Nanobody design against a Bacteroidota nuclear transport factor 2 family protein

A tryptophan in a short helical turn is the landmark of this site on the target, a nuclear transport factor 2 family protein from Bacteroidota. Nearby are an aromatic helix face and strands bearing aromatic and acidic side chains.

Target sequence: MTDNEIKEQLDGMLTMVHNGEILEAIDKYYHDELVTQEGVNGEPLVGGKKAYLEGYKEFLENMSRVTTFKGTPGLTGVNVSTIGWELDFDNKLPQWGTVNFNELAVQEWKDGKIYRETYFYKPE

Starting nanobody: QVQLVESGGGLVQAGGSLRLSCAASGSIFGYFPVGWYRQAPGKQRELVAAISSEGRTKYADSVKGRFTLSRDNAKNTVYLQMNSLKPEDTAVYYCNVFWIRNYWGQGTQVTVSS

The predicted pose of the binder on its target:
Amino acid sequence: MTDNEIKEQLDGMLTMVHNGEILEAIDKYYHDELVTQEGVNGEPLVGGKKAYLEGYKEFLENMSRVTTFKGTPGLTGVNVSTIGWELDFDNKLPQWGTVNFNELAVQEWKDGKIYRETYFYKPE
Amino acid sequence: QVQLVESGGGLVQAGGSLRLSCAASGSIFGYFPVGWYRQAPGKQRELVAAISSEGRTKYADSVKGRFTLSRDNAKNTVYLQMNSLKPEDTAVYYCNVFWIRNYWGQGTQVTVSS
Repeated sequence: MTDNEIKEQLDGMLTMVHNGEILEAIDKYYHDELVTQEGVNGEPLVGGKKAYLEGYKEFLENMSRVTTFKGTPGLTGVNVSTIGWELDFDNKLPQWGTVNFNELAVQEWKDGKIYRETYFYKPE
Repeated sequence: QVQLVESGGGLVQAGGSLRLSCAASGSIFGYFPVGWYRQAPGKQRELVAAISSEGRTKYADSVKGRFTLSRDNAKNTVYLQMNSLKPEDTAVYYCNVFWIRNYWGQGTQVTVSS
């Protein structure tokens, strides 16, 4: 895919996410054989889009008050894109507190879908 | 590099003790709560204990008073101290974070003989 085609797909996806259609956006824009990875040294997760959706369903069930759930598109190139994610939300159980978390997601595209997603965030 | 590594399982007699460890590569633990889960043969995985990023804990009724969860931020590790073990505690034990990308490891087997 060209960088312009990827920009259009990202705009569509982020519109769905910001409208609260997160699971639907993943189903539409992510490849069935999705591979996720934490940083360049993390081991790639097998299990594809199905496992990713299951994790997301559980995650969304644990959120109670969402202050921020925002994705900002970054640079794009041939079969590559980036999104800066900003999250600020309460866990449903008050004893587990609030999450404030920022990460960079780097996508590789295959067959018109996000096939690999690699995540980068500040070490603690 | 593995995301979460469970260790410390083994065979123990009833009434004994084990300490499980959950270590993360990368610094994901500091941002999110961490849970210990167990799965016995033919049963669904159940949450046993959880600890917040600030150190607050919660336990399943079946283990309350016997299990103690702690967090060592310097080692990026969470521990489950299991005392007064019963045959009913026999299971594979897993740790995981309360996060979108909850990567399950292979777990650590705990077997309690009578």

Numbering is sequential along each chain, with no antibody scheme. All structures and effects here are computed from models of the interface, not measured.

The binder initially surrounds that tryptophan, target W96, with P33, L47, A50, S52 and F98. Each design mutates the template, the best design so far, and is compared with it.

I100L, in CDR3, makes predicted binding weaker. The binder's isoleucine rests against target Y56 and F59, while the leucine variant cannot be placed reliably. Leucine is the same size but branches farther out, so shape probably matters at this helix face.

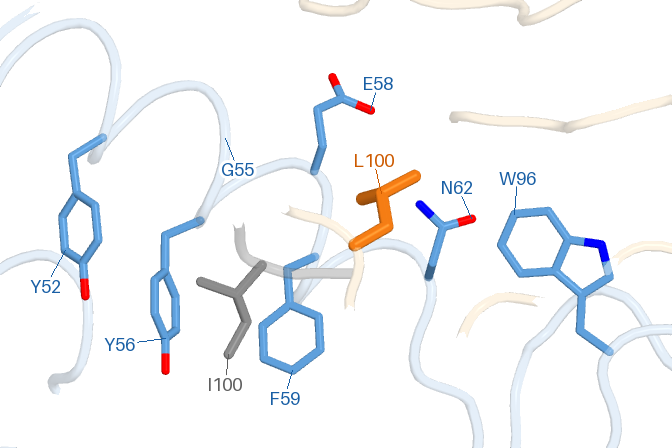
I100L near target Y56 and F59, with the old side chain gray, the new one orange and target residues blue. Here and below, any dashes link polar atoms that lie close in one sampled model; only those that persist from model to model count as bonds in the text.

With G30V in CDR1 and R101Y in CDR3, predicted binding weakens. Binder G30 only grazes target E124, but binder R101 forms salt bridges with target E38 and E103. The variant's position is uncertain; losing the positive charge is a plausible cause.

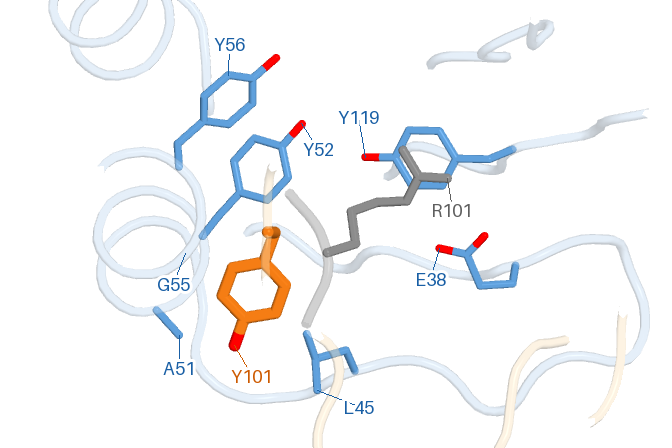
R101Y, overlaid on the template pose, near target E38, Y52 and Y119.

F32Y, in CDR1, gives weaker predicted binding. The binder's phenylalanine lies against target V99 and F101. No dependable pose emerges for tyrosine, whose hydroxyl may suit this nonpolar patch poorly.

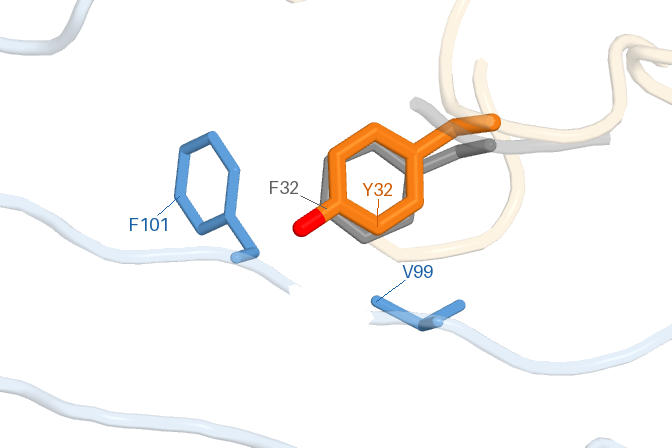
F32Y, overlaid on the template pose, near target V99 and F101.

The CDR2 pair E54Y and R56N lowers predicted binding strength. Binder E54 brushes target W96, and binder R56 leans on target Q95. The variant's placement is unresolved, so contacts cannot say which mutation is responsible.

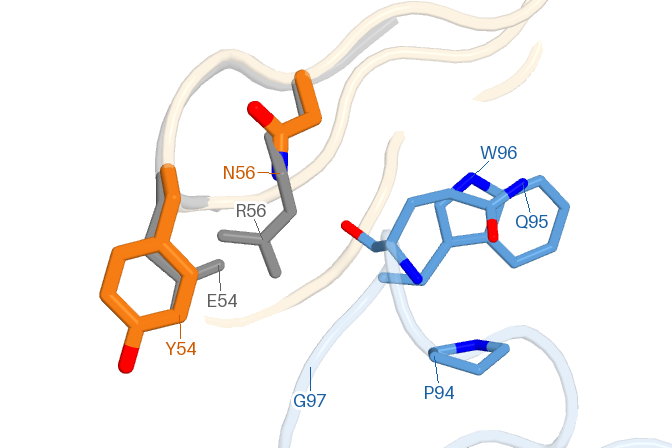
E54Y and R56N, overlaid on the template pose, near target Q95 and W96.

Predicted binding is weaker with R56A and the CDR3 mutation Y103F. Alanine removes the side chain that meets target Q95, and phenylalanine lacks the hydroxyl of binder Y103, which hydrogen-bonds to target E38. Either loss could contribute, but no trustworthy pose is available to check.

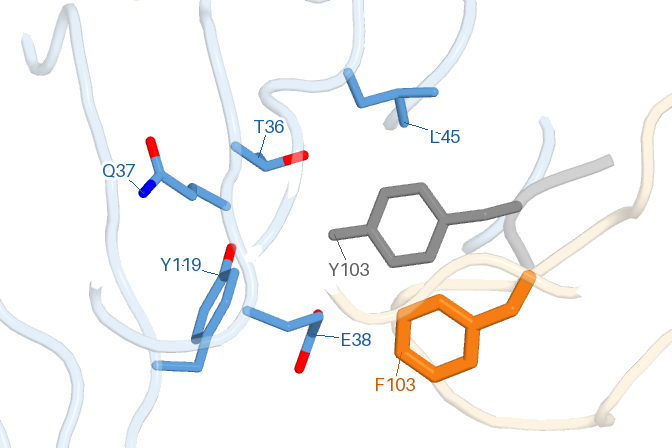
Y103F, overlaid on the template pose, near target E38 and L45.

Pairing A50G in CDR2 with I100L weakens predicted binding. Glycine removes a methyl group that touches target W96, and the model cannot settle on a pose. Since I100L is unfavorable alone, the effect of A50G is unknown.

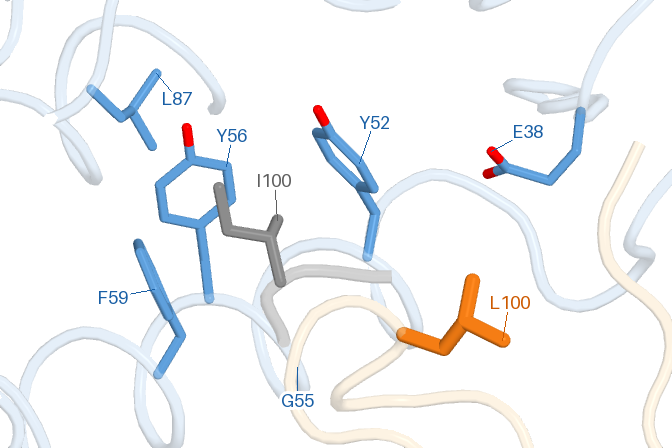
I100L, overlaid on the template pose, near target Y56 and F59.

F32S with Y103E yields weaker predicted binding. Serine gives up the ring lying against target V99 and F101, and glutamate brings a negative charge to a position beside target E38. Both are plausible costs, though the pose is too uncertain to tell.

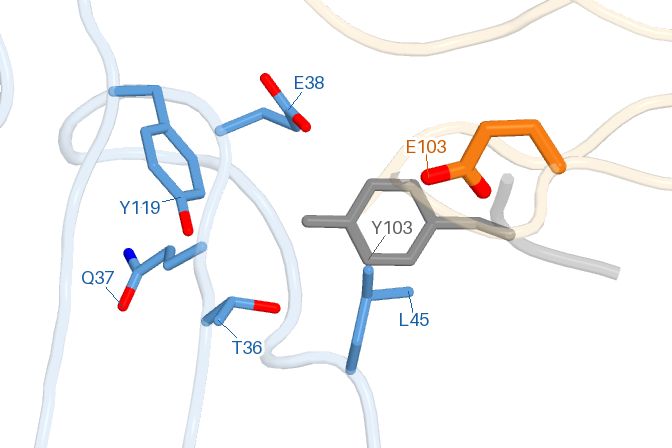
Y103E near target E38 and L45.

K58E in CDR2 together with I100P makes predicted binding stronger. Binder K58 hardly reaches target L93 and Q95, whereas the glutamate settles against Q95. Proline keeps the contacts with target Y56 and F59 and may stiffen CDR3 in a useful shape. Their contributions cannot be separated, and both enter the template.

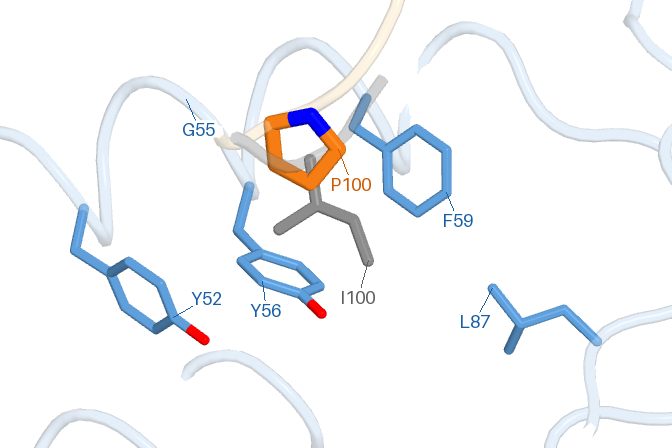
I100P near target Y56 and F59.

On this new template, G30V and R101Y make predicted binding much weaker. Again the pose is unreliable, and the binder lacks the arginine that pairs with target E38 and E103 and lies along Y52 and Y119. Charge remains the likelier explanation, although valine could also strain CDR1.

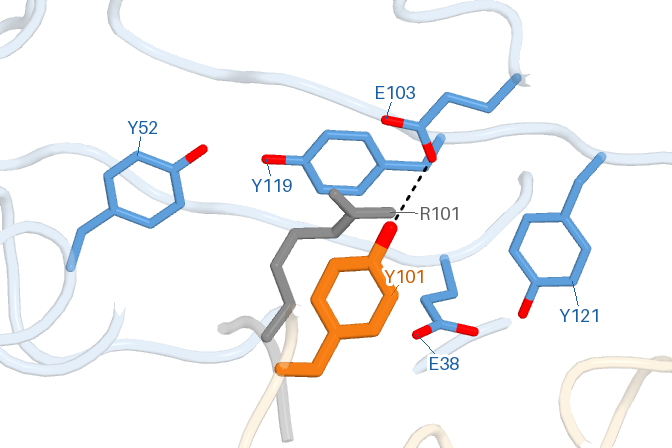
R101Y near target E38, E103 and Y119.

Predicted binding strengthens with F98N and Y103N, both in CDR3. Binder F98 simply touches target W96; asparagine keeps that contact and adds hydrogen bonds to target N62 and N91. Meanwhile, binder position 103 loses its hold on target E38 and L45, and binder A50 parts from W96. The new bonds may outweigh these losses. Both mutations are kept.

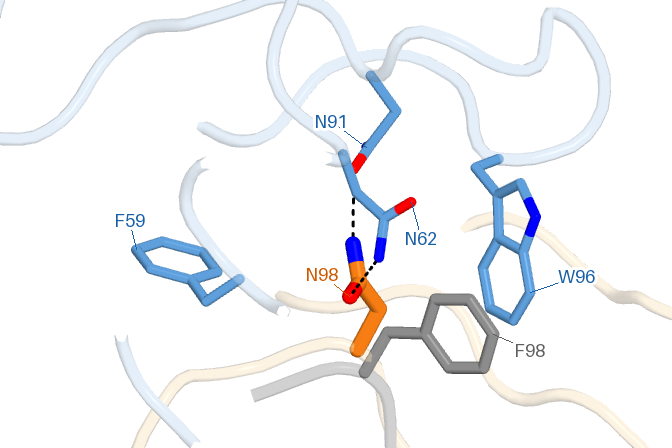
F98N near target N62, N91 and W96.

W99S, in CDR3, leads to stronger predicted binding. The binder's tryptophan sits against target E38 and Y121 in the template, while serine merely skims target F59. Elsewhere, binder S53 gains a backbone hydrogen bond with target W96, and binder Q1 reaches target A51 and Y52. Removing the bulky ring may let the nanobody seat better, and the serine joins the template.

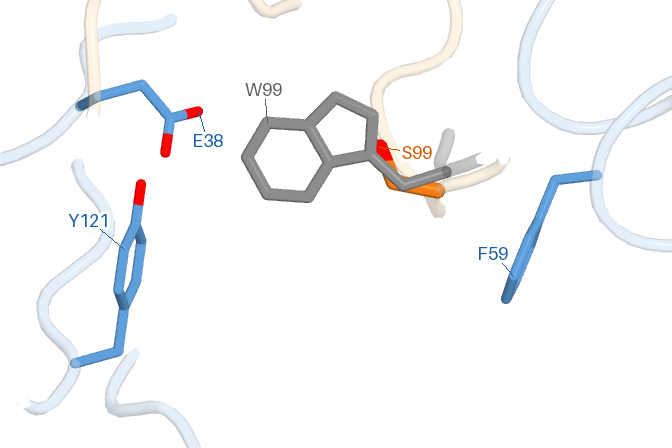
W99S near target E38, F59 and Y121.

With G30R and Y31I in CDR1, predicted binding is far weaker. The arginine finds no lasting partner. Binder Y31 touches target F101, K122 and E124 and hydrogen-bonds to the K122 backbone; isoleucine loses that bond and meets target F101 and Y121. Other contacts are both gained and lost, leaving the cause unsettled, and the template stands.

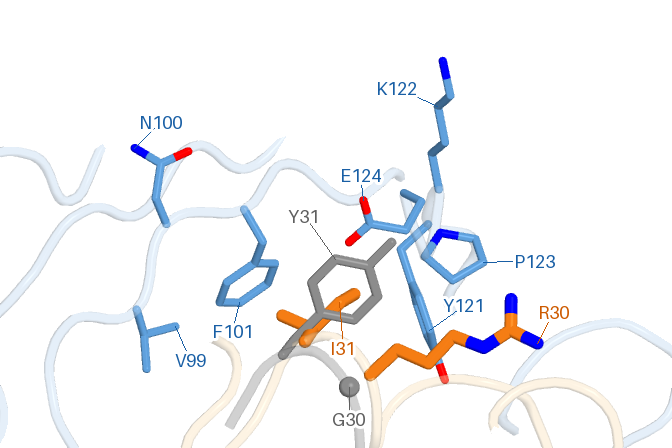
G30R and Y31I near target F101, Y121, K122 and E124.

Combining Y31I, R56S and N103Y produces stronger predicted binding. Isoleucine touches target Y121, serine drops the hydrogen bond from binder R56 to the target P94 backbone, and the restored tyrosine hydrogen-bonds to target E38. The pose shifts, bringing binder I28, F32 and P33 against target E38, Y121 and V99, respectively. No single mutation can be credited, but Y31I is tolerated here, which casts suspicion on G30R in the previous design. All three are carried forward.

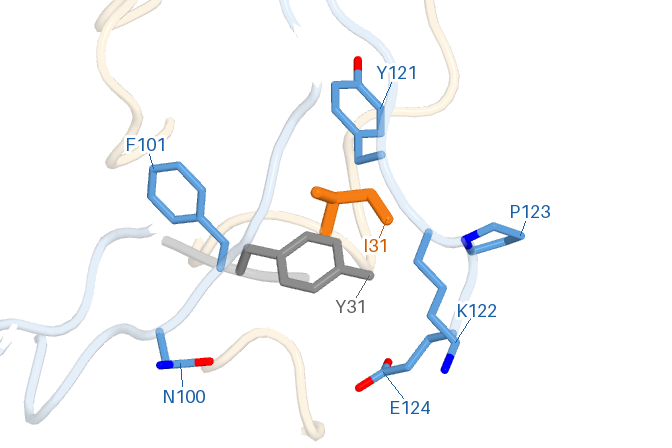
Y31I near target F101, Y121 and K122.

The reversion N98F makes predicted binding much weaker. Phenylalanine touches more of the target, including E58, F59, N62 and W96, but cannot make the asparagine's hydrogen bond to target N91. This isolated change suggests that a small polar partner suits the spot better than a broad ring. The template retains asparagine.

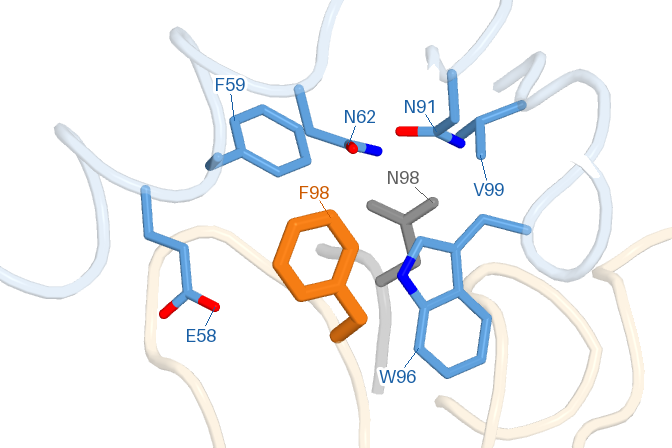
N98F near target F59, N62, N91 and W96.

Predicted binding becomes far weaker with I28K and F32L in CDR1 plus P100V. In the template, binder I28 meets target E38, binder F32 meets target F101 and Y121, and binder P100 meets target Y56, F59 and F101. The variant has no credible pose. Disturbed packing against these aromatic residues is a possible cause, but the mutations cannot be judged separately.

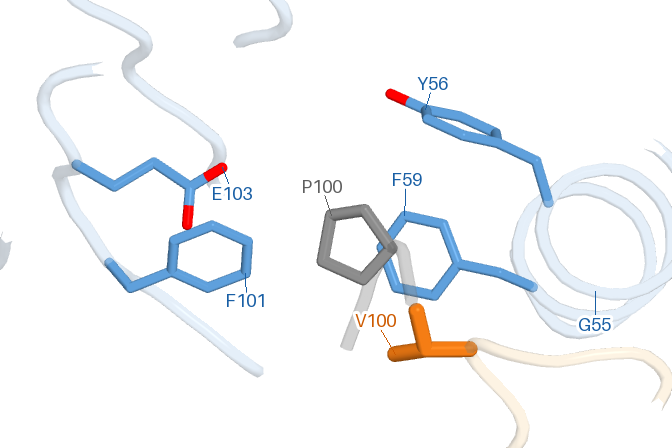
P100V, overlaid on the template pose, near target Y56, F59 and F101.

P33T in CDR1 with S53L in CDR2 greatly weakens predicted binding. Binder P33 rests on target W96 and V99; in a shifted pose, threonine instead hydrogen-bonds to target E58. Leucine reaches target L93, where serine had no steady partner. Binder Y37 loses its hydrogen bond to target W96, and binder F32 leaves target Y121, so the new contacts seem a poor trade.

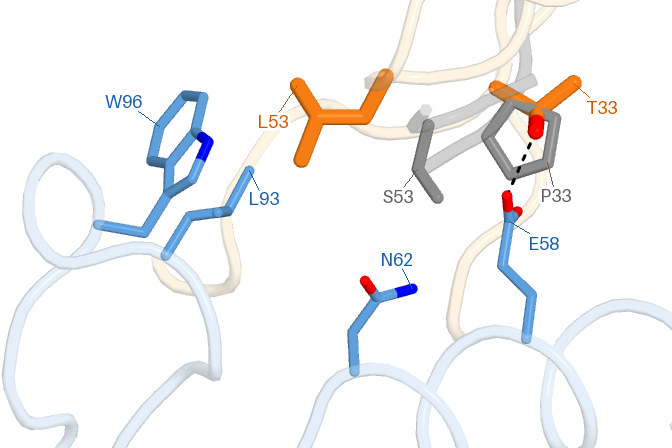
P33T and S53L, with the old binder overlaid on the new pose, near target E58, L93 and W96.

The best design overall is the template produced by Y31I, R56S and N103Y. It differs from the start by Y31I, R56S, K58E, F98N, W99S and I100P, and its predicted binding is far stronger, with a confidently modelled interface.

Final nanobody: QVQLVESGGGLVQAGGSLRLSCAASGSIFGIFPVGWYRQAPGKQRELVAAISSEGSTEYADSVKGRFTLSRDNAKNTVYLQMNSLKPEDTAVYYCNVNSPRNYWGQGTQVTVSS

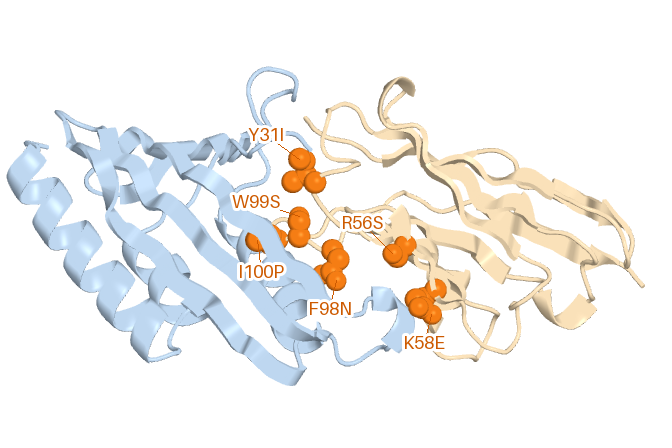
The final complex, with the target pale blue, the binder pale orange and side chains that differ from the start as orange spheres.

The predictions favor a binder that encloses target W96 with P33, Y37, L47, A50 and N98. Single mutations give the clearest preferences: asparagine over phenylalanine at binder position 98, within reach of target N91; serine over tryptophan at 99; and phenylalanine over tyrosine at 32, beside target F101. At binder position 100, compact proline fits against target Y56 and F59, though it is only tested alongside other changes.

The target's acidic residues appear to want positive charges and hydrogen-bond donors. Binder R101 pairs with target E38 and E103, binder Y103 also bonds to E38, and the binder's R45, N102 and W104 engage target E58. The predictions disfavor leucine at binder position 100 and bulky rings at 98 and 99. With less certainty, because the evidence comes from combined mutations, they also argue against replacing binder G30, P33 or R101.